# Reading an interface: a three-helix binder on a proline-rich monooxygenase surface

## The target and its site

The target is an antibiotic biosynthesis monooxygenase from Mycobacterium paragordonae; the sequence used may be one domain of it. Proteins of this family are typically small, and many work as dimers. All the structures and binding outcomes below come from calculation; none has been measured at the bench.

Target sequence: MAVIVILELQFKPESVAAGRELMGRTLEVTRAFDGNLQTDVWVDEDDEAHWLIYEVWESIEADEAYRRFRAGEGKVTELPPLLAEPPNKKRYSTADV

The binder is a minibinder of 63 residues: a short first helix, a loop, a long second helix, a flexible Gly/Ser linker and a third helix.

Starting design: QSSWFENEAIEWFMDAALDWIEKYEKENAGGSSSGSSSEDAATYAWLKRMVEEYEEYKKKLNQ

In silico complex, binder last:
């Protein structure tokens, strides 16, 4: 069963360019990760520093494997200093409507 | 209030933040941390606060 993840990032205004470059490299790995079906970046039209990362994983196990990768080998140590606040993540399932 | 600790993104963020903090502390060794860069000092202060709050949360989970 597919799993939807929305990751919300708020970059410092002065760090948007660095954030864009970092996330380009980071999400290339995400899109290639086993079980990732889709990864898109949505940027708030009123705040270029406010991003939503839309991810679709083929299963909860795939999402959890990716999370373990990012907690260890795939850690993105360059990201925290670019953010104005901690990231927010929420997981959803689909509804047949 | 402290519900952001339950966010699944928090573990990877905190691990990465700890690495950045450790590097900053090494480069600004000991008590001579009157900042040469005010942005780095401000970043250090808020990352330290976030990590300390998270570490307190983790200790509750391990008791």
């Amino acid at each position: 069963m597919a799993v939807i993840v929305i990751l919300e990032l708020q970059f410092k205004p002065e760090s948007v360019a660095a954030g864009r470059e970092l996330m380009g490299r980071t999400l290339e790995v995400t899109r290639a990760f086993d079980g990732n079906l889709q990864t898109d970046v949505w940027v708030d039209e009123d705040d270029e520093a406010h991003w939503l990362i839309y991810e679709v994983w083929e299963s909860i196990e795939a999402d959890e494997a990716y999370r373990r990768f990012r907690a260890g080998e795939g850690k993105v140590t360059e990201l925290p200093p670019l953010l104005a606040e901690p990231p927010n993540k929420k997981r959803y399932s689909t509804a047949d409507v | 209030q402290s519900s952001w600790f339950e966010n699944e993104a928090i573990e990877w963020f905190m691990d990465a933040a700890l690495d950045w903090i450790e590097k900053y502390e090494k480069e600004n060794a000991g008590g001579s941390s009157s900042g040469s860069s005010s942005e780095d000092a401000a970043t250090y202060a808020w990352l330290k606060r976030m990590v300390e709050e998270y570490e307190e949360y983790k200790k509750k989970l391990n008791q």

The target site is a greasy strip with charged edges. Leu79, Pro80, Pro81, Leu83, Pro86 and Pro87 supply the nonpolar surface, while Lys12, Arg70, Lys75 and Lys89 bring positive charge. In the starting design, the binder's second helix covers most of the strip, with Phe13 on Pro80, Leu83, Pro86 and Pro87. The third helix adds Trp46, Leu47 and Met50, and the loop adds Asn7 and Glu8. Every trial combines two or three changes, so its outcome belongs to the set.

## The loop, the lysine edge and the third helix

Trial 1 is Glu8→Trp/Trp46→Val/Leu47→Tyr on the starting design. On the binder, Glu8 forms a salt bridge with the target's Arg67, Trp46 rests on Leu83, Ala84 and Glu85, and Leu47 sits against Pro80. Predicted call: the set reduces binding, so the starting design remains the best design so far. The model does not place the variant reliably, so no new contacts can be read. One likely cost is the loss of Glu8's negative charge beside a basic residue.

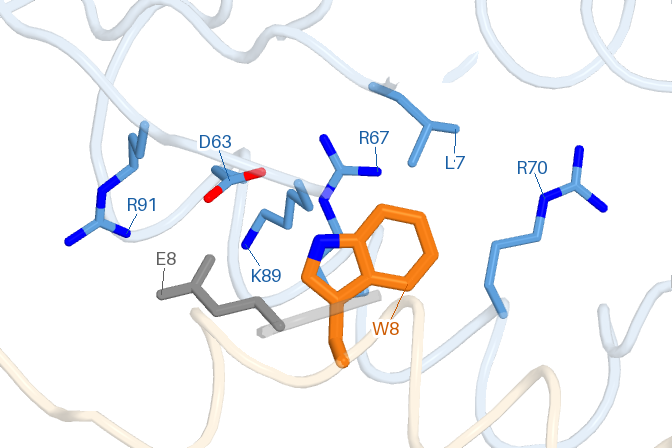
Glu8→Trp, with the old side chain in gray, the new one in orange and target residues, including Arg67 and Lys89, in blue. Here and below, any dashes link polar atoms that lie close in one sampled model; a bond that most other predictions lack is treated as absent in the text.

Trial 2 is Asp15→Trp/Thr43→Ala. Binder Asp15 lies against target Lys75; Thr43 hydrogen-bonds to Lys12 and touches Pro81. The predicted effect on the binder's hold on the target is much tighter, and this variant becomes the best design so far. Trp15 still lies against Lys75, and Ala43 keeps Pro81 but gives up the hydrogen bond. Nearby, Trp12 reaches Ala71, Asp19 meets Lys75 and Trp20 meets Thr77, while Ala9 loses Lys89 and Ala16 loses Lys75. Alanine, small and nonpolar, may simply suit Pro81 better than threonine does, though the trial cannot separate the two changes.

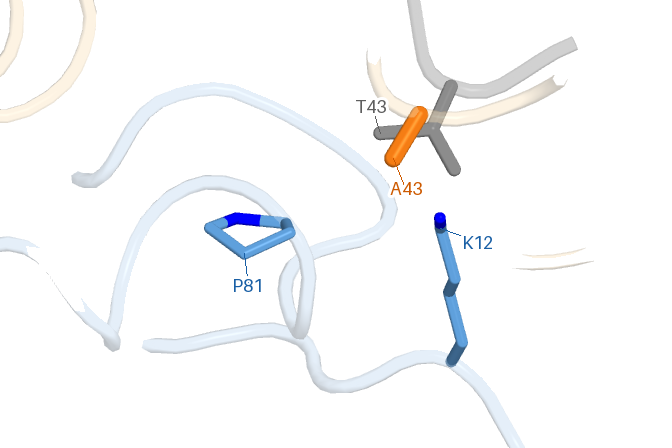
Thr43→Ala, with the target's Lys12 and Pro81.

Trial 3 is Asn7→Phe/Glu8→Ala/Ala16→Gly. In the best design so far, Asn7 lies against target Asn88 and Lys89, hydrogen-bonding to Asn88 and to the backbone of Lys89. Glu8 now forms salt bridges with Arg67, Lys89 and Arg91, and Ala16 touches Pro80. The variant looks like a much worse binder than the best design so far, by prediction, and is dropped. Its modelled position is too uncertain to show what replaces those contacts. Alanine has no charge to offer three basic residues, which probably contributes.

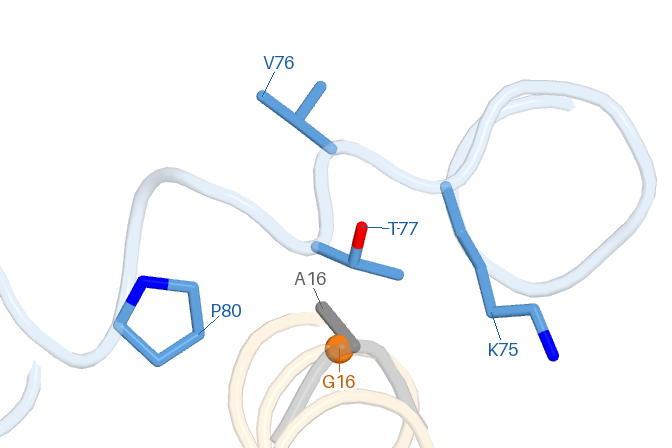
Ala16→Gly, with the target's Lys75, Val76, Thr77 and Pro80.

Trial 4 is Trp4→His/Asn7→Asp/Trp15→Glu. Binder Trp4 sits on target Glu85 and Pro86, Asn7 holds Asn88 and Lys89 as before, and Trp15 lies against Lys75. The predicted binding verdict is unfavorable, and the best design so far stands. His4 and Asp7 keep no lasting contact with the target. Glu15 touches Ala71 as well as Lys75, and Ala9 trades Pro87 for Lys89. Histidine is smaller and more polar than tryptophan, so the lost cover over Pro86 may be part of the price.

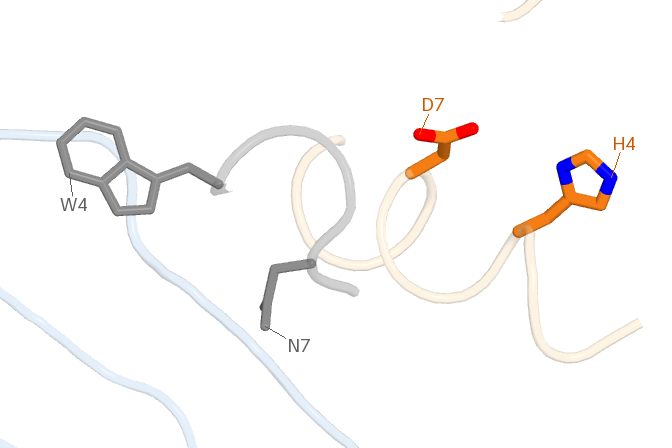
Asn7→Asp and Trp4→His, with the old binder laid onto the new pose and no target residue close enough to be drawn.

Trial 5 is Glu8→Arg/Ala43→Leu/Leu47→Ala. Glu8 holds its three salt bridges, Ala43 rests on Pro81, and Leu47 covers Pro80 and Pro81. The binder bearing these changes is predicted to stick to the target far worse than the best design so far, which is kept. No trustworthy pose emerges. Arg8 would put a positive charge among Arg67, Lys89 and Arg91, so repulsion is a reasonable suspicion.

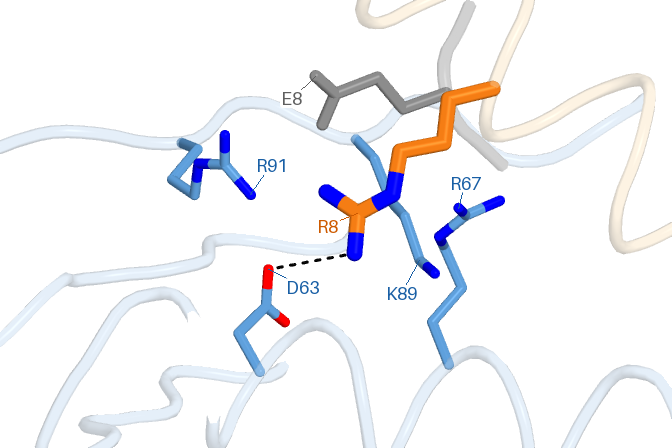
Glu8→Arg, with the target's Asp63, Arg67, Lys89 and Arg91.

## The proline strip and its neighbors

Trial 6 is Phe13→Met/Asp19→Glu/Ala43→Ser. Binder Phe13 spans target Pro80, Leu83, Pro86 and Pro87; Asp19 forms a salt bridge with Lys75 and touches Thr77; Ala43 rests on Pro81. Predicted call: the set strongly reduces binding, and it is not carried forward. The new arrangement stays unresolved. Methionine is nonpolar but has no aromatic ring to lay against the prolines, a plausible part of the loss.

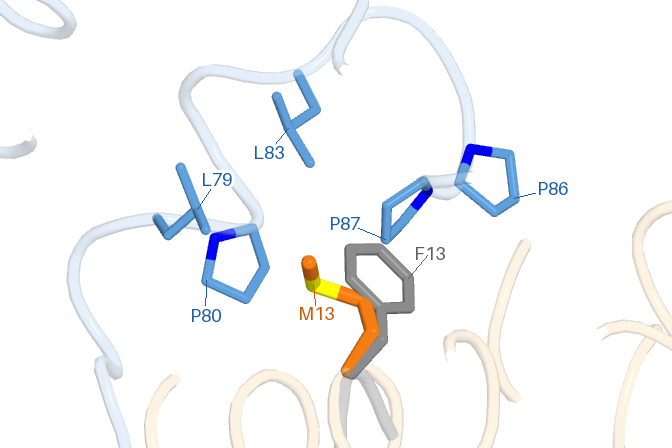
Phe13→Met, with the target's Leu79, Pro80, Leu83, Pro86 and Pro87.

Trial 7 is Phe13→Ile/Leu47→Met. Phe13 covers the same four target residues, and Leu47 sits on Pro80 and Pro81. The computed hold on the target is much looser, leaving the best design so far unchanged. Again the model commits to no clear position. Both replacements are nonpolar, so greasiness alone is apparently not enough; the missing ring at position 13 may matter.

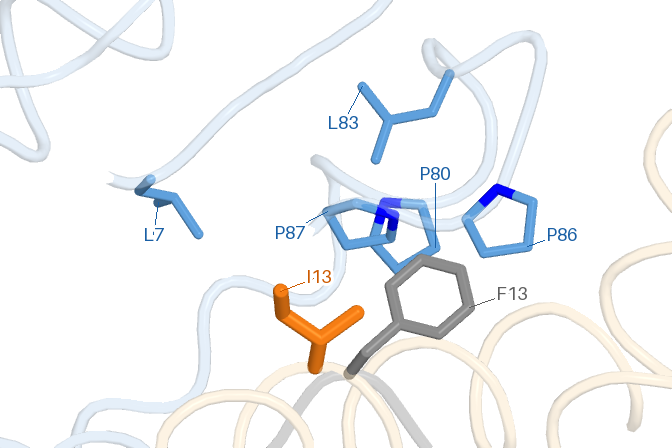
Phe13→Ile, with target residues including Pro80, Leu83, Pro86 and Pro87.

Trial 8 is Ala9→Arg/Leu47→Lys. Ala9 touches target Pro87, and Leu47 covers Pro80 and Pro81. The variant looks like a much worse binder than the best design so far in the predictions, and it is set aside. Its contacts cannot be read with confidence. Lys47 would bring a charge to a spot where leucine meets two prolines, which seems a poor match.

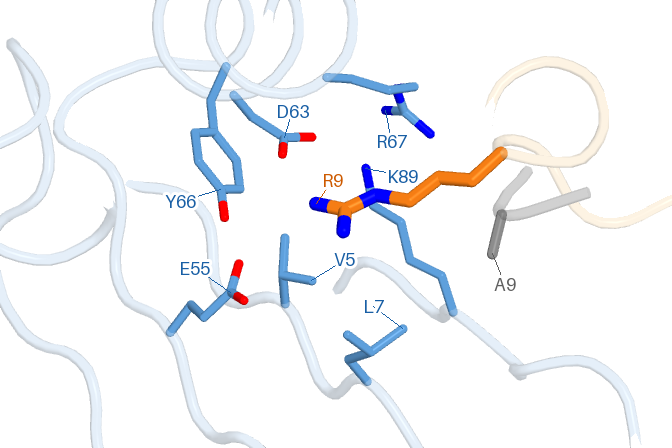
Ala9→Arg, laid onto the earlier design's pose, with target residues including Arg67 and Lys89.

Trial 9 is Trp4→Ile/Asn7→Trp/Phe13→Met. Trp4 sits on target Glu85 and Pro86, Asn7 makes its hydrogen bonds to Asn88 and the Lys89 backbone, and Phe13 spans the proline strip. The predicted binding verdict is strongly unfavorable, so the best design so far holds its place. The pose is not dependable. Positions 4 and 13 both lose an aromatic ring that had faced proline, which may account for some of the damage.

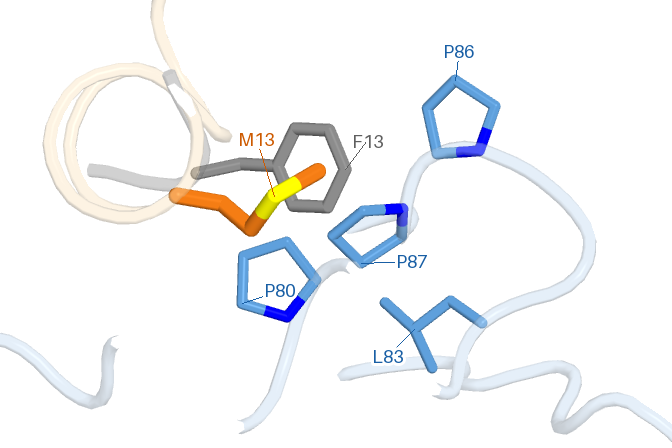
Phe13→Met, with the target's Pro80, Leu83, Pro86 and Pro87.

Trial 10 is Glu8→Gln/Leu47→Gln. Glu8 bridges to target Arg67, Lys89 and Arg91, while Leu47 covers Pro80 and Pro81. This binder is predicted to stick to the target far worse than the best design so far, and the changes are discarded. No settled interface is modelled. Glutamine is close to glutamate in size but neutral, so the lost charge is a likely factor.

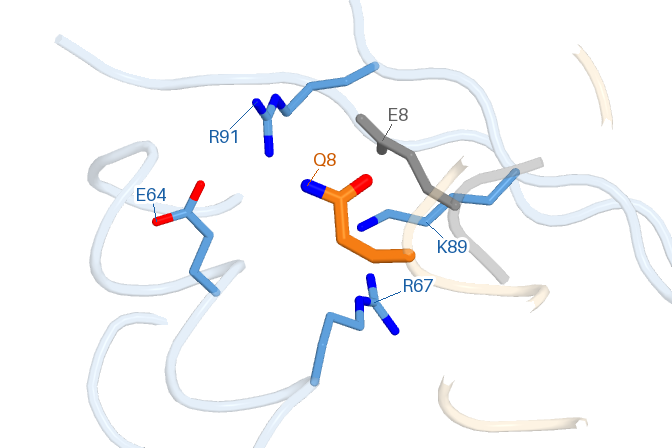
Glu8→Gln, with the target's Glu64, Arg67, Lys89 and Arg91.

## The second helix, face by face

Trial 11 is Trp12→Val/Met50→Tyr. Binder Trp12 touches the target's Leu7, Arg70, Ala71, Leu79 and Pro87; Met50 touches Pro86. Predicted call: the pair reduces binding, and the best design so far is retained. Val12 reaches only Arg67 and Arg70, Tyr50 keeps Pro86, and Ala9 gains Lys89. Valine is much smaller than tryptophan and probably leaves nonpolar surface uncovered.

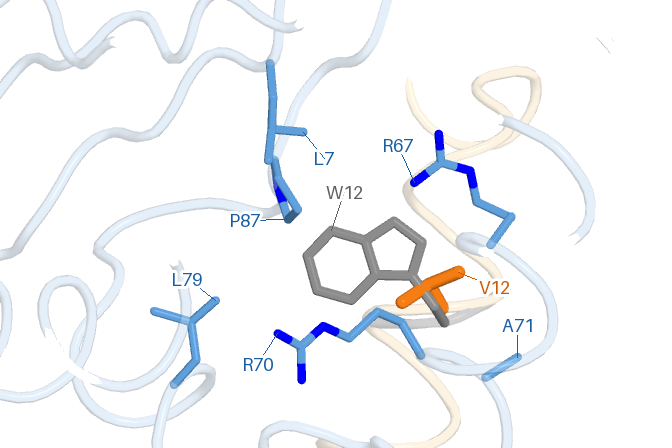
Trp12→Val, with target residues including Arg70, Ala71, Leu79 and Pro87.

Trial 12 is Phe13→Tyr/Trp15→Asp/Leu18→Lys. Phe13 covers Pro80, Leu83, Pro86 and Pro87, Trp15 lies against Lys75, and Leu18 has no steady target contact. The predicted hold on the target is tighter, and this variant becomes the best design so far. Tyr13 keeps all four contacts, Asp15 only grazes Lys75, and Lys18 still meets nothing. Ile10 gains Pro86 and Ala16 gains Lys75, whereas Glu8 loses Arg91 and Trp12 loses Leu7 and Ala71. Tyrosine preserves the aromatic ring, which fits its being tolerated, but the contacts do not explain the gain itself.

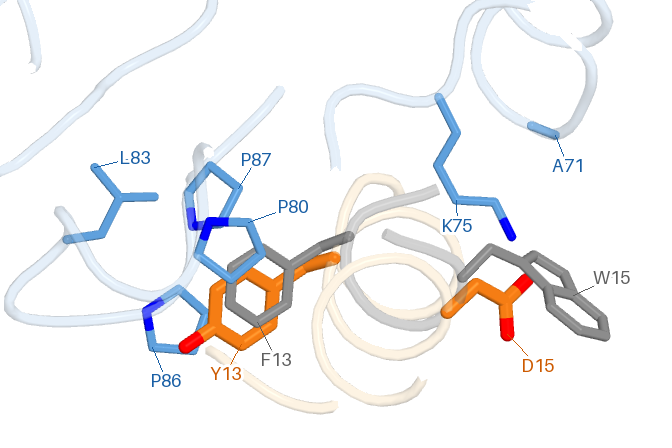
Phe13→Tyr and Trp15→Asp, with target residues including Lys75, Pro80, Leu83 and Pro86.

Trial 13 is Ala9→Leu/Trp12→Phe. Ala9 touches target Pro87; Trp12 now covers Arg70, Leu79 and Pro87. The variant looks like a much worse binder than the best design so far, again by prediction, and goes no further. Leu9 touches Lys89 as well as Pro87, but Phe12 meets only Ala71. The Asn7 side chain's hydrogen bond moves from the backbone of Lys89 to that of Pro87, and Tyr13 loses Leu83. Phenylalanine is aromatic but smaller than tryptophan, so reduced coverage is a fair guess.

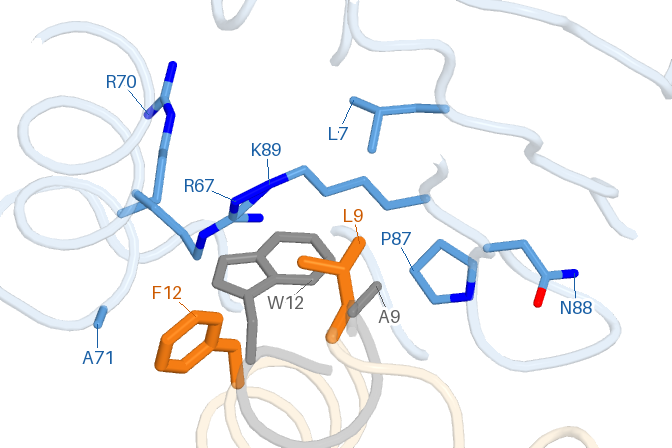
Trp12→Phe and Ala9→Leu, with target residues including Arg70, Ala71, Pro87 and Lys89.

Trial 14 is Glu8→Gln/Asp15→Glu/Ala43→Glu. Glu8 has only a light contact with target Lys89, Asp15 a light one with Lys75, and Ala43 rests on Pro81. The predicted binding verdict is strongly unfavorable, and the best design so far stays. Gln8 keeps no steady contact, Glu15 touches Ala71 instead of Lys75, and Glu43 gains a salt bridge with Lys12 while keeping Pro81. Ala9 swaps Pro87 for Lys89, Ala16 loses Lys75, Trp12 gains Ala71, and Asp19 gains a hydrogen bond to Thr77. These mixed contacts do not explain so large a drop.

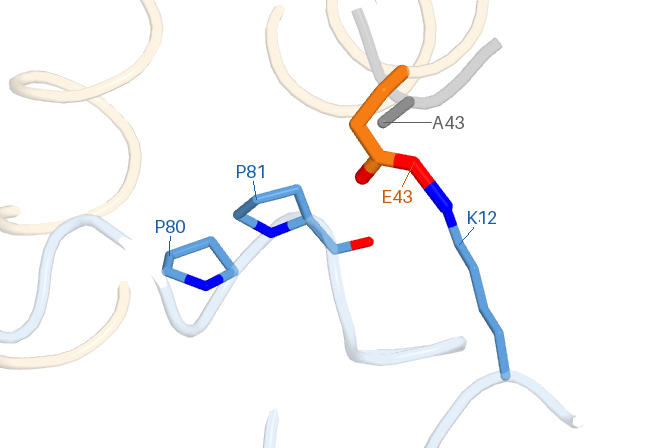
Ala43→Glu, with the target's Lys12, Pro80 and Pro81.

## The third helix and the center of the strip

Trial 15 is Ser2→Leu/Glu8→Asp/Trp46→Phe. Ser2 has no steady target contact, Glu8 lightly touches Lys89, and Trp46 lightly touches Leu83 and Ala84. The binder bearing these changes is predicted to stick to the target better than the best design so far, and takes its place. Leu2 still meets nothing, and Asp8 keeps the same light touch. Phe46 settles more firmly on Ala84, while Asp19 loses some contact with Lys75 but keeps its salt bridge. Phenylalanine may fit beside small Ala84 more easily than bulkier tryptophan, though the gain belongs to all three changes.

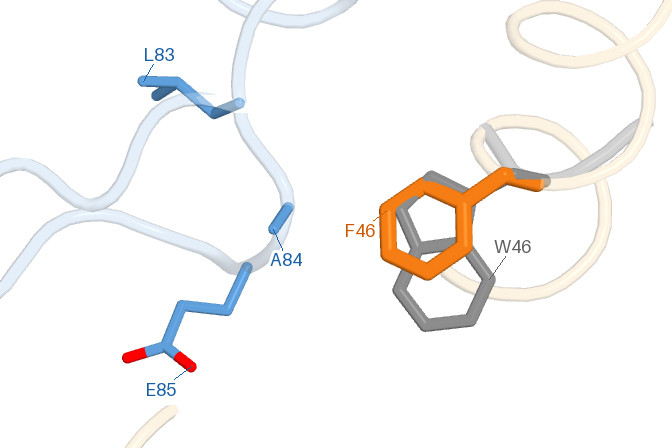
Trp46→Phe, with the target's Leu83, Ala84 and Glu85.

Trial 16 is Tyr13→Leu/Ala16→Leu/Leu47→Phe. Tyr13 covers Pro80, Leu83, Pro86 and Pro87, Ala16 touches Lys75 and Pro80, and Leu47 covers Pro80 and Pro81. Predicted call: the set strongly reduces binding, and it is rejected. The model offers no firm pose. Leucine at position 13 is nonpolar but lacks a ring, a likely handicap beside the prolines.

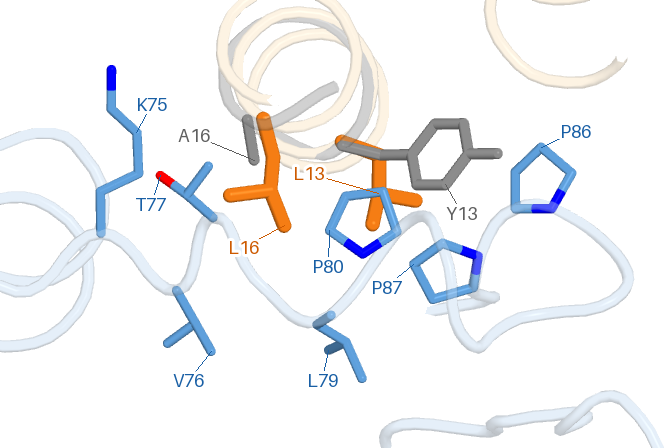
Tyr13→Leu and Ala16→Leu, laid onto the earlier design's pose, with target residues including Lys75, Pro80, Pro86 and Pro87.

The overall best is therefore the variant from trial 15, predicted to bind far better than the starting design. It differs from the start by Ser2→Leu, Glu8→Asp, Phe13→Tyr, Leu18→Lys, Thr43→Ala and Trp46→Phe; position 15 is aspartate again.

Final design: QLSWFENDAIEWYMDAAKDWIEKYEKENAGGSSSGSSSEDAAAYAFLKRMVEEYEEYKKKLNQ

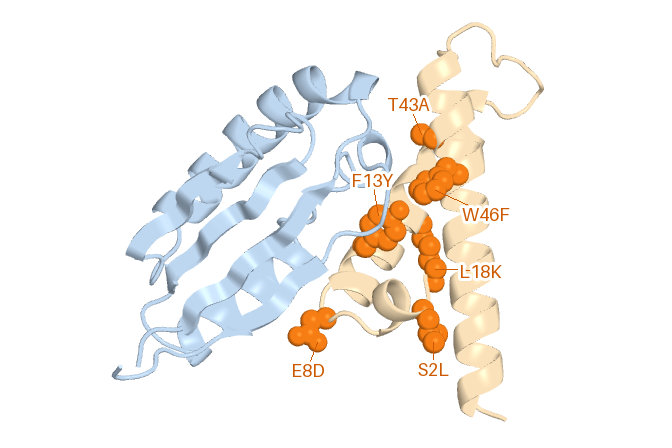
The whole final complex, with the target in pale blue, the binder in pale orange and the side chains that differ from the start as orange spheres.

## What this target wants from a binder

The predictions favor a binder that lays aromatic and nonpolar side chains along the proline strip and places acids near the lysines. No change was tried alone, so these lessons are patterns rather than proofs.

The clearest pattern is at binder position 13, facing Pro80, Leu83, Pro86 and Pro87. Phenylalanine and tyrosine both serve there, while methionine, isoleucine and leucine appear only in sets that fare far worse. Tryptophan is favored at position 12, since valine and phenylalanine both come with losses, and at position 4, where histidine and isoleucine do. Leucine at position 47, over Pro80 and Pro81, is worth keeping: all six replacements fall in losing sets. At position 46, phenylalanine arrives with a gain and valine with a loss.

Beside Pro81, position 43 seems to want a small, nonpolar alanine rather than leucine, serine or glutamate. Alanine also looks the safest choice at positions 9 and 16, and methionine at position 50, on thinner evidence.

In the loop, asparagine at position 7 holds the backbone of Lys89, and none of its replacements does well. Position 8 favors an acid: aspartate arrives with a gain, whereas neutral or positive residues come with losses. Near Lys75, aspartate at position 19 is best left alone. Position 15 is less settled, because tryptophan enters with one gain and aspartate returns with another, though glutamate fares poorly both times. In the final design, Asp15 and Asp19 both form salt bridges with Lys75.

What to avoid, then, is positive charge near the target's basic residues, polar or charged groups in place of Leu47, and ringless side chains at position 13. A new salt bridge is no guarantee either, as Glu43 with Lys12 shows. The changes at positions 2 and 18 touch nothing on the target, so their contribution remains open.